Engineer: The target is a DUF2622 domain-containing protein: MASYTIRVELKDQTDRMRTELLFTMLDNGFSRSVVCERGFTYALPSNEFIYVGTEKIALLMNRIVMLISKFSDNPSVLVTRSDERCWSGLRVVHLE

The starting nanobody, numbered sequentially, is: QVQLVESGGGLVQAGDSLRLSCAASGRTSGTKLAGWFRQALGKEREFVAVIQLQEGYTYYTDSVKGRFTISRDNAKNTVYLQMNSLKPEDTAVYYCARDKRKYASLFGKEEAYGYWGQGTQVTVSS

Modelled complex:
Amino acid sequence: MASYTIRVELKDQTDRMRTELLFTMLDNGFSRSVVCERGFTYALPSNEFIYVGTEKIALLMNRIVMLISKFSDNPSVLVTRSDERCWSGLRVVHLE
Amino acid sequence: QVQLVESGGGLVQAGDSLRLSCAASGRTSGTKLAGWFRQALGKEREFVAVIQLQEGYTYYTDSVKGRFTISRDNAKNTVYLQMNSLKPEDTAVYYCARDKRKYASLFGKEEAYGYWGQGTQVTVSS
């Protein structure tokens, strides 16, 4: 069980492509938020996601590239295994 | 097995507002997206707006951006399209749609949606 931070950059990103990325990642078990130790939820920066699971990092990266390739050519994808996260300036969100 | 029923269509004048409703019944637990499409006479059906039902993210086609607002009431299993500043070019049959369990990545395409309403007519006179 590992936690990963995923950063994506799309070539010539449009608002439509950004929304496609968002909906695709959410549908595939990726998260757009972090929760602090006090239970507040914060939105990640644009085009960043979190994945918690047992997938090996290289396989996870390959799967993300495959998903994004349906709507964007040659995406830039960075997957980092995260032991600890710290943040400042993120927006508090209220999920319904 | 989801049934969708649109309501709220009608005849209005340019500049008026109208609110469409789409009530869903049946087994909706697997649906993640709700969308609105429209079809003007003699044209192909086109994407209007979408909402991601759990987290509320939305997207709109350019021609309605700033004038239309999609929203949902998950307790009532209902999705709305608030249409402000209506123009004659908004005249169409409006359809609501829901995805069918397995999410397709192209939300603006009809193929992403497995459940459709029968449509409600919106007519905007000048």

Analyst: All structures and binding effects here are predicted, not measured.

Engineer: The first variant changes the binder's leucine 33 to tyrosine in CDR1 and leucine 106 to valine in CDR3. Leu33 rests on target Phe23, while Leu106 grazes target Glu20. What happens?

Analyst: It ranks about the same, so the starting design remains the template. Tyr33 contacts and hydrogen-bonds to target Asp27 and Phe23, the latter bond involving the target's backbone. Val106 also reaches Phe23, and binder Ser105 hydrogen-bonds to Glu20. Binder Lys32 loses its salt bridge to Asp27, which may offset these gains.

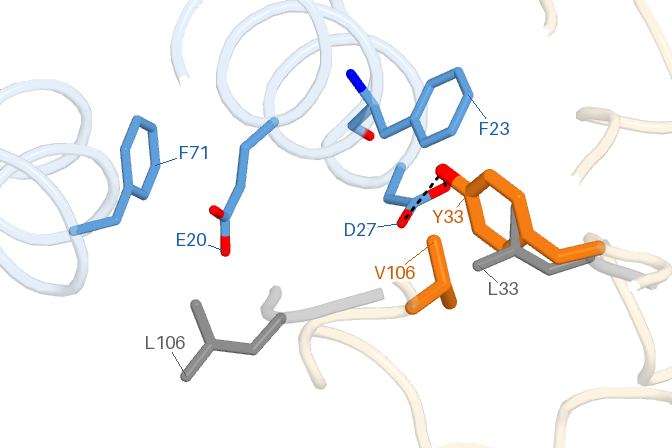
Leucine 33 to tyrosine and leucine 106 to valine, with old side chains gray, new ones orange, and target Glu20, Phe23, Asp27 and Phe71 blue. Here and below, any dashes link polar atoms that lie close in one sampled model; the text follows the consensus of the predictions, so the two can differ.

Engineer: What about serine 105 to threonine in CDR3? The serine only brushes target Glu20, Thr24 and Lys70.

Analyst: The substitution is predicted to be neutral and is not kept. Thr105 makes no lasting target contact, suggesting that those light touches contribute little.

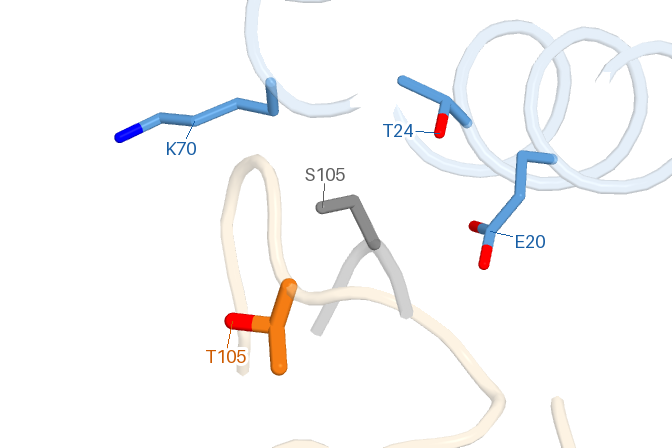
Serine 105 to threonine, with target Glu20, Thr24 and Lys70.

Engineer: Next come lysine 32 to arginine in CDR1 and glutamate 55 to leucine in CDR2. Lys32 pairs with target Asp27, and Glu55 lies against target Leu26.

Analyst: The pair is predicted to be tolerated, without advantage, so the template stands. Arg32 keeps the salt bridge, Leu55 touches target Leu26 and Leu95, and binder Leu106 settles against target Glu20. Both replacements probably do much the same job as their predecessors.

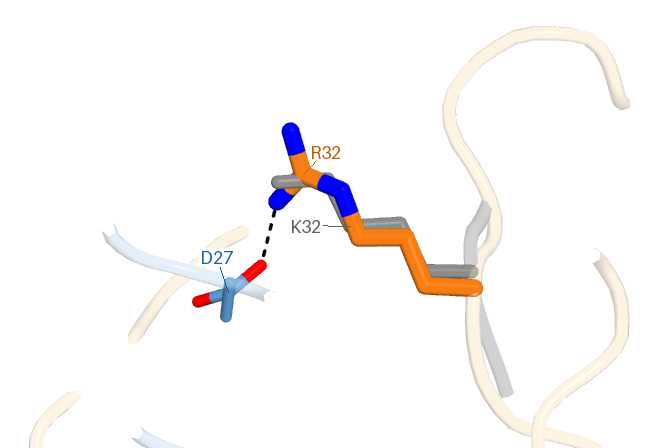
Lysine 32 to arginine, with target Asp27.

Engineer: And phenylalanine 107 to tyrosine? This CDR3 ring sits against target Thr19, Glu20 and Phe23.

Analyst: That variant is a far poorer predicted binder, and it cannot be placed reliably on the target. The only addition is a hydroxyl, so perhaps this spot on the helix lacks the room or the hydrogen-bond partner for one.

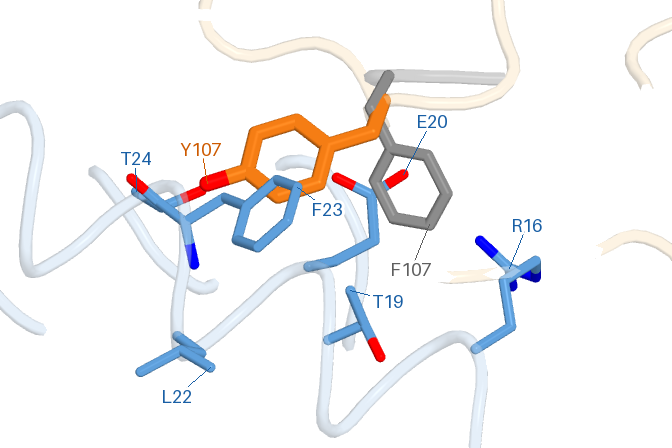
Phenylalanine 107 to tyrosine, overlaid on the template's pose, with target residues including Thr19, Glu20 and Phe23.

Engineer: In CDR2, Tyr59 covers target Asp15, Arg16 and Thr19. How does tyrosine 59 to alanine fare?

Analyst: It ranks far worse, with no dependable binding arrangement. A methyl group presumably cannot span the helical surface that the ring covers.

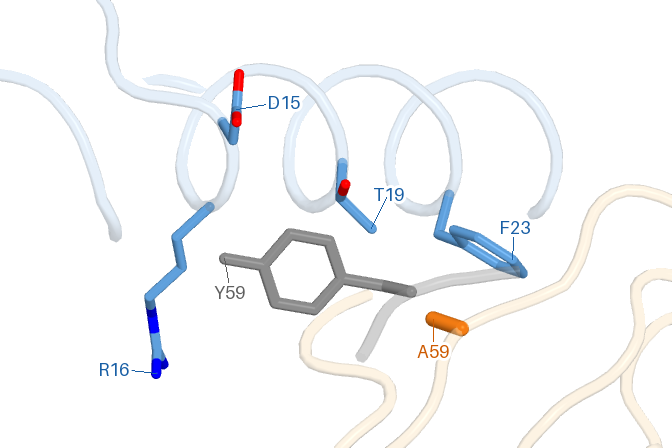
Tyrosine 59 to alanine, with target Asp15, Arg16, Thr19 and Phe23.

Engineer: Suppose the binder changes leucine 33 to isoleucine and leucine 106 to methionine. The former leucine meets target Phe23, and the latter skims target Glu20.

Analyst: The ranking is essentially unchanged, and neither is carried forward. Ile33 stays on Phe23, while Met106 contacts target Glu20 and Phe71. These sites seem to accept similar hydrophobic side chains, though the extra contact brings no evident benefit.

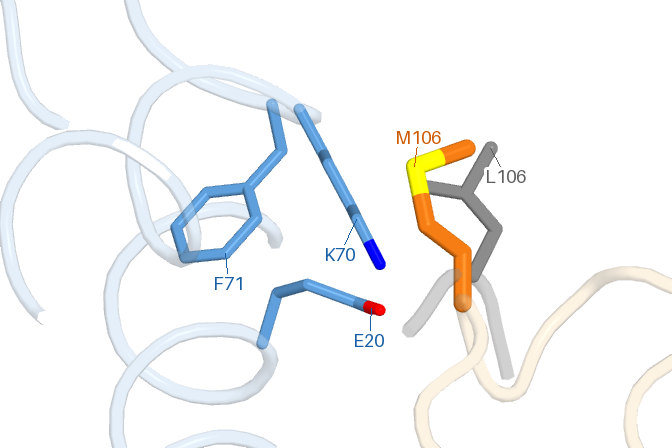
Leucine 106 to methionine, with target Glu20, Lys70 and Phe71.

Engineer: What does the binder's tyrosine 59 to threonine do, replacing the ring over target Asp15, Arg16 and Thr19?

Analyst: It is predicted to be severely damaging, leaving the binder's placement uncertain. Threonine has a hydroxyl too, but on a short, branched side chain that apparently cannot stand in for the ring.

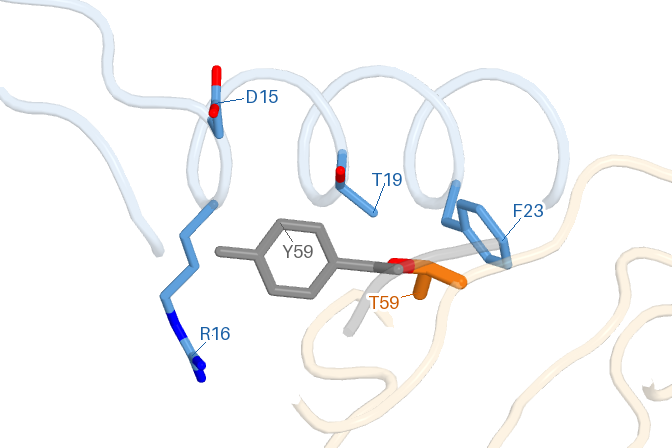
Tyrosine 59 to threonine, with target Asp15, Arg16, Thr19 and Phe23.

Engineer: And tyrosine 59 to arginine, facing that same target patch around Asp15?

Analyst: This is computed to be strongly unfavorable, and no convincing complex emerges. Arginine could in principle pair with Asp15, but it is flexible and would bring positive charge near target Arg16. Length alone seems insufficient.

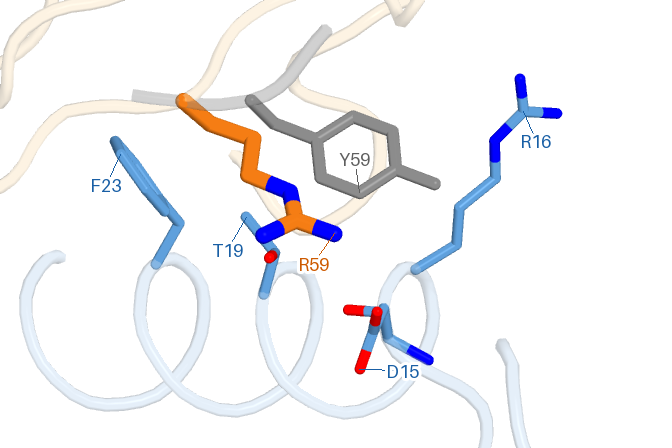
Tyrosine 59 to arginine, with target Asp15, Arg16, Thr19 and Phe23.

Engineer: Another binder variant combines tyrosine 59 to valine with serine 105 to asparagine. The tyrosine covers that patch, and the serine lightly touches target Glu20, Thr24 and Lys70.

Analyst: It ranks far worse and has no trustworthy docked structure. The effects cannot be separated, although the earlier substitutions at 59 make the missing ring the likelier cause.

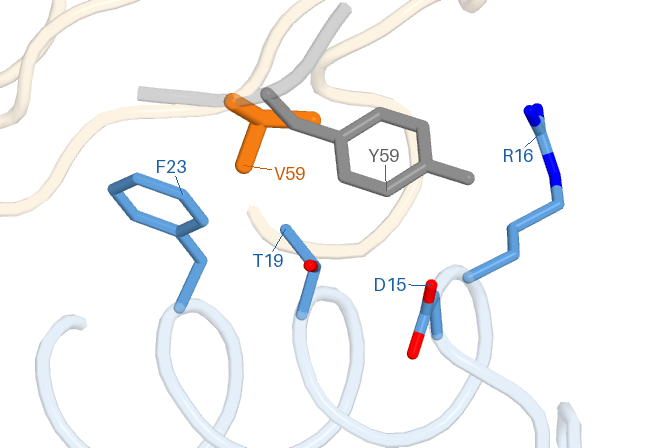
Tyrosine 59 to valine, with target Asp15, Arg16, Thr19 and Phe23.

Engineer: What about phenylalanine 107 to leucine, where the binder meets target Thr19, Glu20 and Phe23?

Analyst: The result is a poorer predicted binder. Leu107 still touches Thr19 and Phe23, and its backbone hydrogen-bonds to target Arg16 and Glu20, but the packing against Glu20 is gone. Leucine probably preserves some hydrophobic contact while fitting less well than a flat ring.

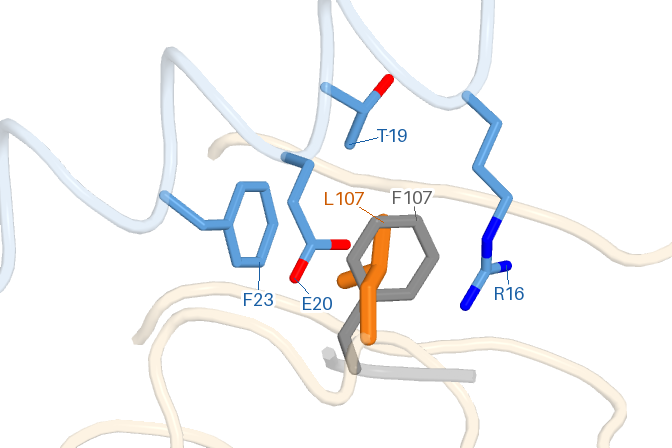
Phenylalanine 107 to leucine, with target Arg16, Thr19, Glu20 and Phe23.

Engineer: Its CDR3 neighbor has no stable contact with the target. How does glycine 108 to threonine do?

Analyst: It is predicted to be beneficial, and this variant becomes the template. Thr108 makes no stable contact either. Elsewhere, the backbone of binder Tyr103 gains a hydrogen bond to target Asp27, and binder Tyr57 leaves target Phe23. Replacing flexible glycine may steady the loop, but the contacts do not settle the reason.

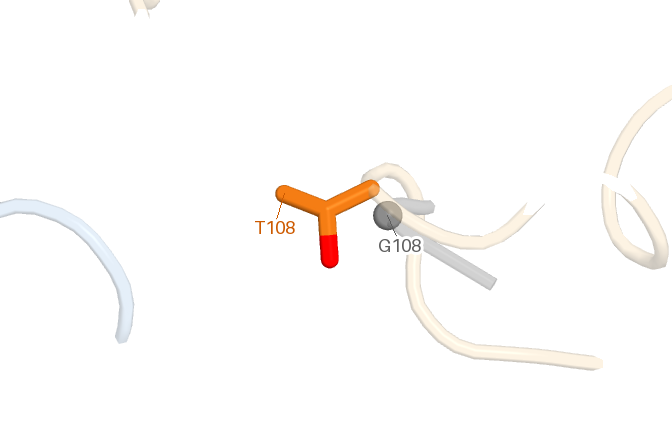
Glycine 108 to threonine, with no target residue near enough to show.

Engineer: On that template come leucine 33 to serine and tyrosine 59 to histidine. Leu33 touches target Phe23, while Tyr59 spans target Asp15, Arg16 and Thr19.

Analyst: Together they are computed to be unfavorable. Both new residues keep those partners, and His59 adds a hydrogen bond to Thr19. However, binder Lys32 and Tyr103 lose their bonds to target Asp27, and binder Phe107 loses a contact with target Arg16. Smaller, more polar side chains may support the interface less well, though neither can be blamed alone.

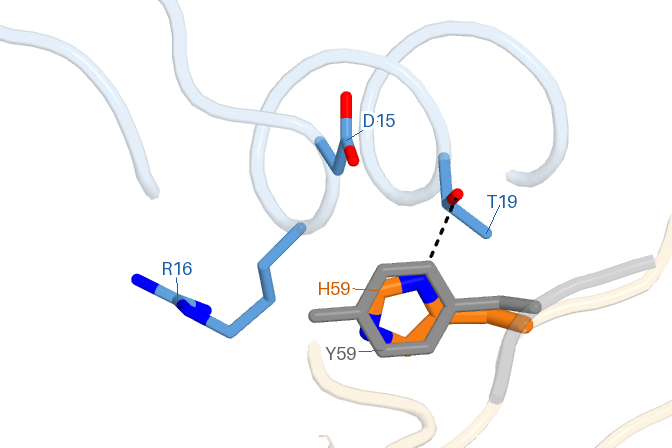
Tyrosine 59 to histidine, with target Asp15, Arg16 and Thr19.

Engineer: And alanine 104 to threonine, at a CDR3 position with no persistent target contact?

Analyst: It ranks level with the template and is left out. Thr104 finds no partner either, which probably explains the indifference.

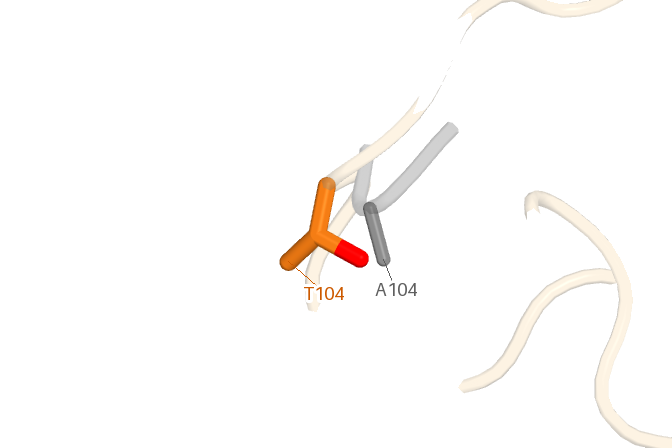
Alanine 104 to threonine, with no target residue near enough to show.

Engineer: Now take glutamine 52 to arginine in CDR2 with tyrosine 103 to serine in CDR3. Gln52 lies on target Phe23 and Leu26. Tyr103 touches target Thr24 and Asp27, with that backbone bond to Asp27.

Analyst: This is a better predicted binder, and both substitutions enter the template. Arg52 keeps glutamine's contacts and adds a salt bridge to Asp27, while Ser103 has no steady partner. Binder Tyr57 regains Phe23, binder Leu106 reaches target Phe71, and binder Thr108 replaces Phe107 against target Arg16. Arginine plausibly suits a hydrophobic patch bordered by an acid, but the smaller serine may also let CDR3 resettle, so the credit belongs to the pair.

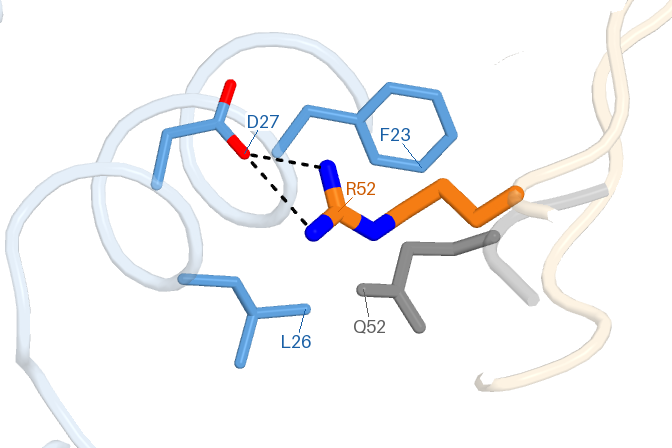
Glutamine 52 to arginine, with target Phe23, Leu26 and Asp27.

Engineer: What of tyrosine 57 to tryptophan? This CDR2 ring nestles against target Leu22, Phe23 and Leu26.

Analyst: The variant ranks worse. Trp57 retains Leu22 and Phe23 but loses Leu26, suggesting that the bulkier ring fits this hydrophobic surface less closely.

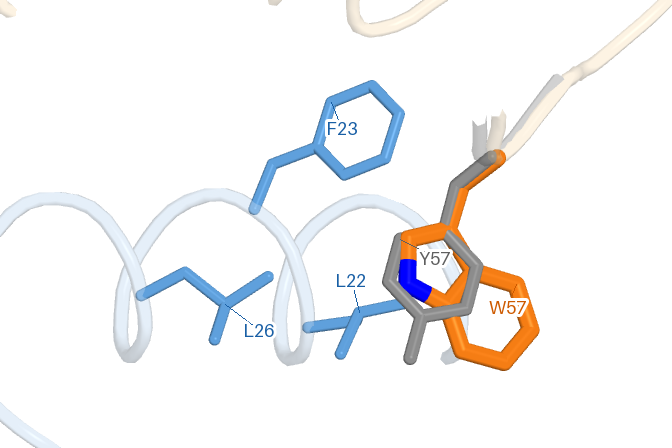
Tyrosine 57 to tryptophan, with target Leu22, Phe23 and Leu26.

Engineer: And alanine 112 to arginine in CDR3? The alanine has no regular contact with the target.

Analyst: That is predicted to be advantageous and is kept. Arg112 forms a salt bridge with target Asp27, its long side chain probably crossing a gap that alanine cannot.

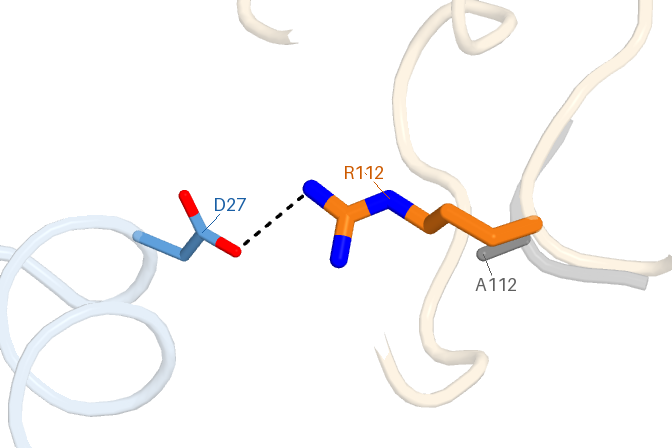
Alanine 112 to arginine, with target Asp27.

Engineer: Which design is best overall?

Analyst: The one combining glutamine 52 to arginine, tyrosine 103 to serine, glycine 108 to threonine and alanine 112 to arginine. It ranks far better than the start, with moderate confidence in its predicted interface.

Its sequence is: QVQLVESGGGLVQAGDSLRLSCAASGRTSGTKLAGWFRQALGKEREFVAVIRLQEGYTYYTDSVKGRFTISRDNAKNTVYLQMNSLKPEDTAVYYCARDKRKSASLFTKEERYGYWGQGTQVTVSS

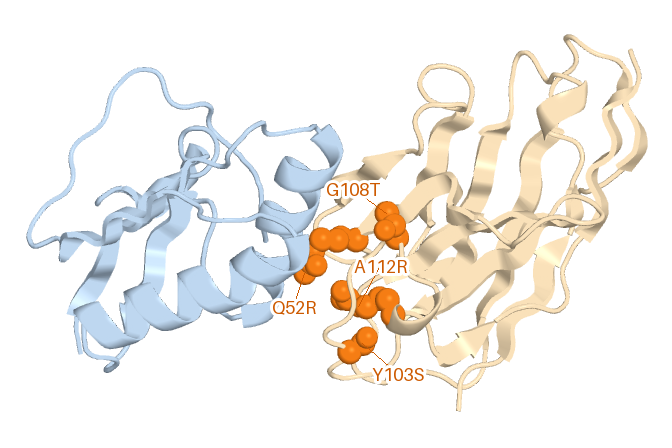
The final complex, with the target pale blue, the binder pale orange and side chains that differ from the start as orange spheres.

Engineer: So what does this target want from a binder?

Analyst: The predictions favor close packing along the target's helical face from Asp15 to Asp27. Binder Tyr59 covers Asp15, Arg16 and Thr19; binder Phe107 covers Thr19, Glu20 and Phe23; and binder Tyr57 covers Leu22, Phe23 and Leu26. The binder's hydrophobic Leu33 and Val50 help surround target Phe23.

They also favor positive side chains around target Asp27, supplied by binder Lys32, Arg52 and Arg112, and threonine over glycine at binder position 108. Modest changes at binder positions 104 to 106 appear to matter little. They disfavor removing the binder's ring at 59, enlarging 57 to tryptophan, and giving 107 either a hydroxyl or leucine's aliphatic side chain.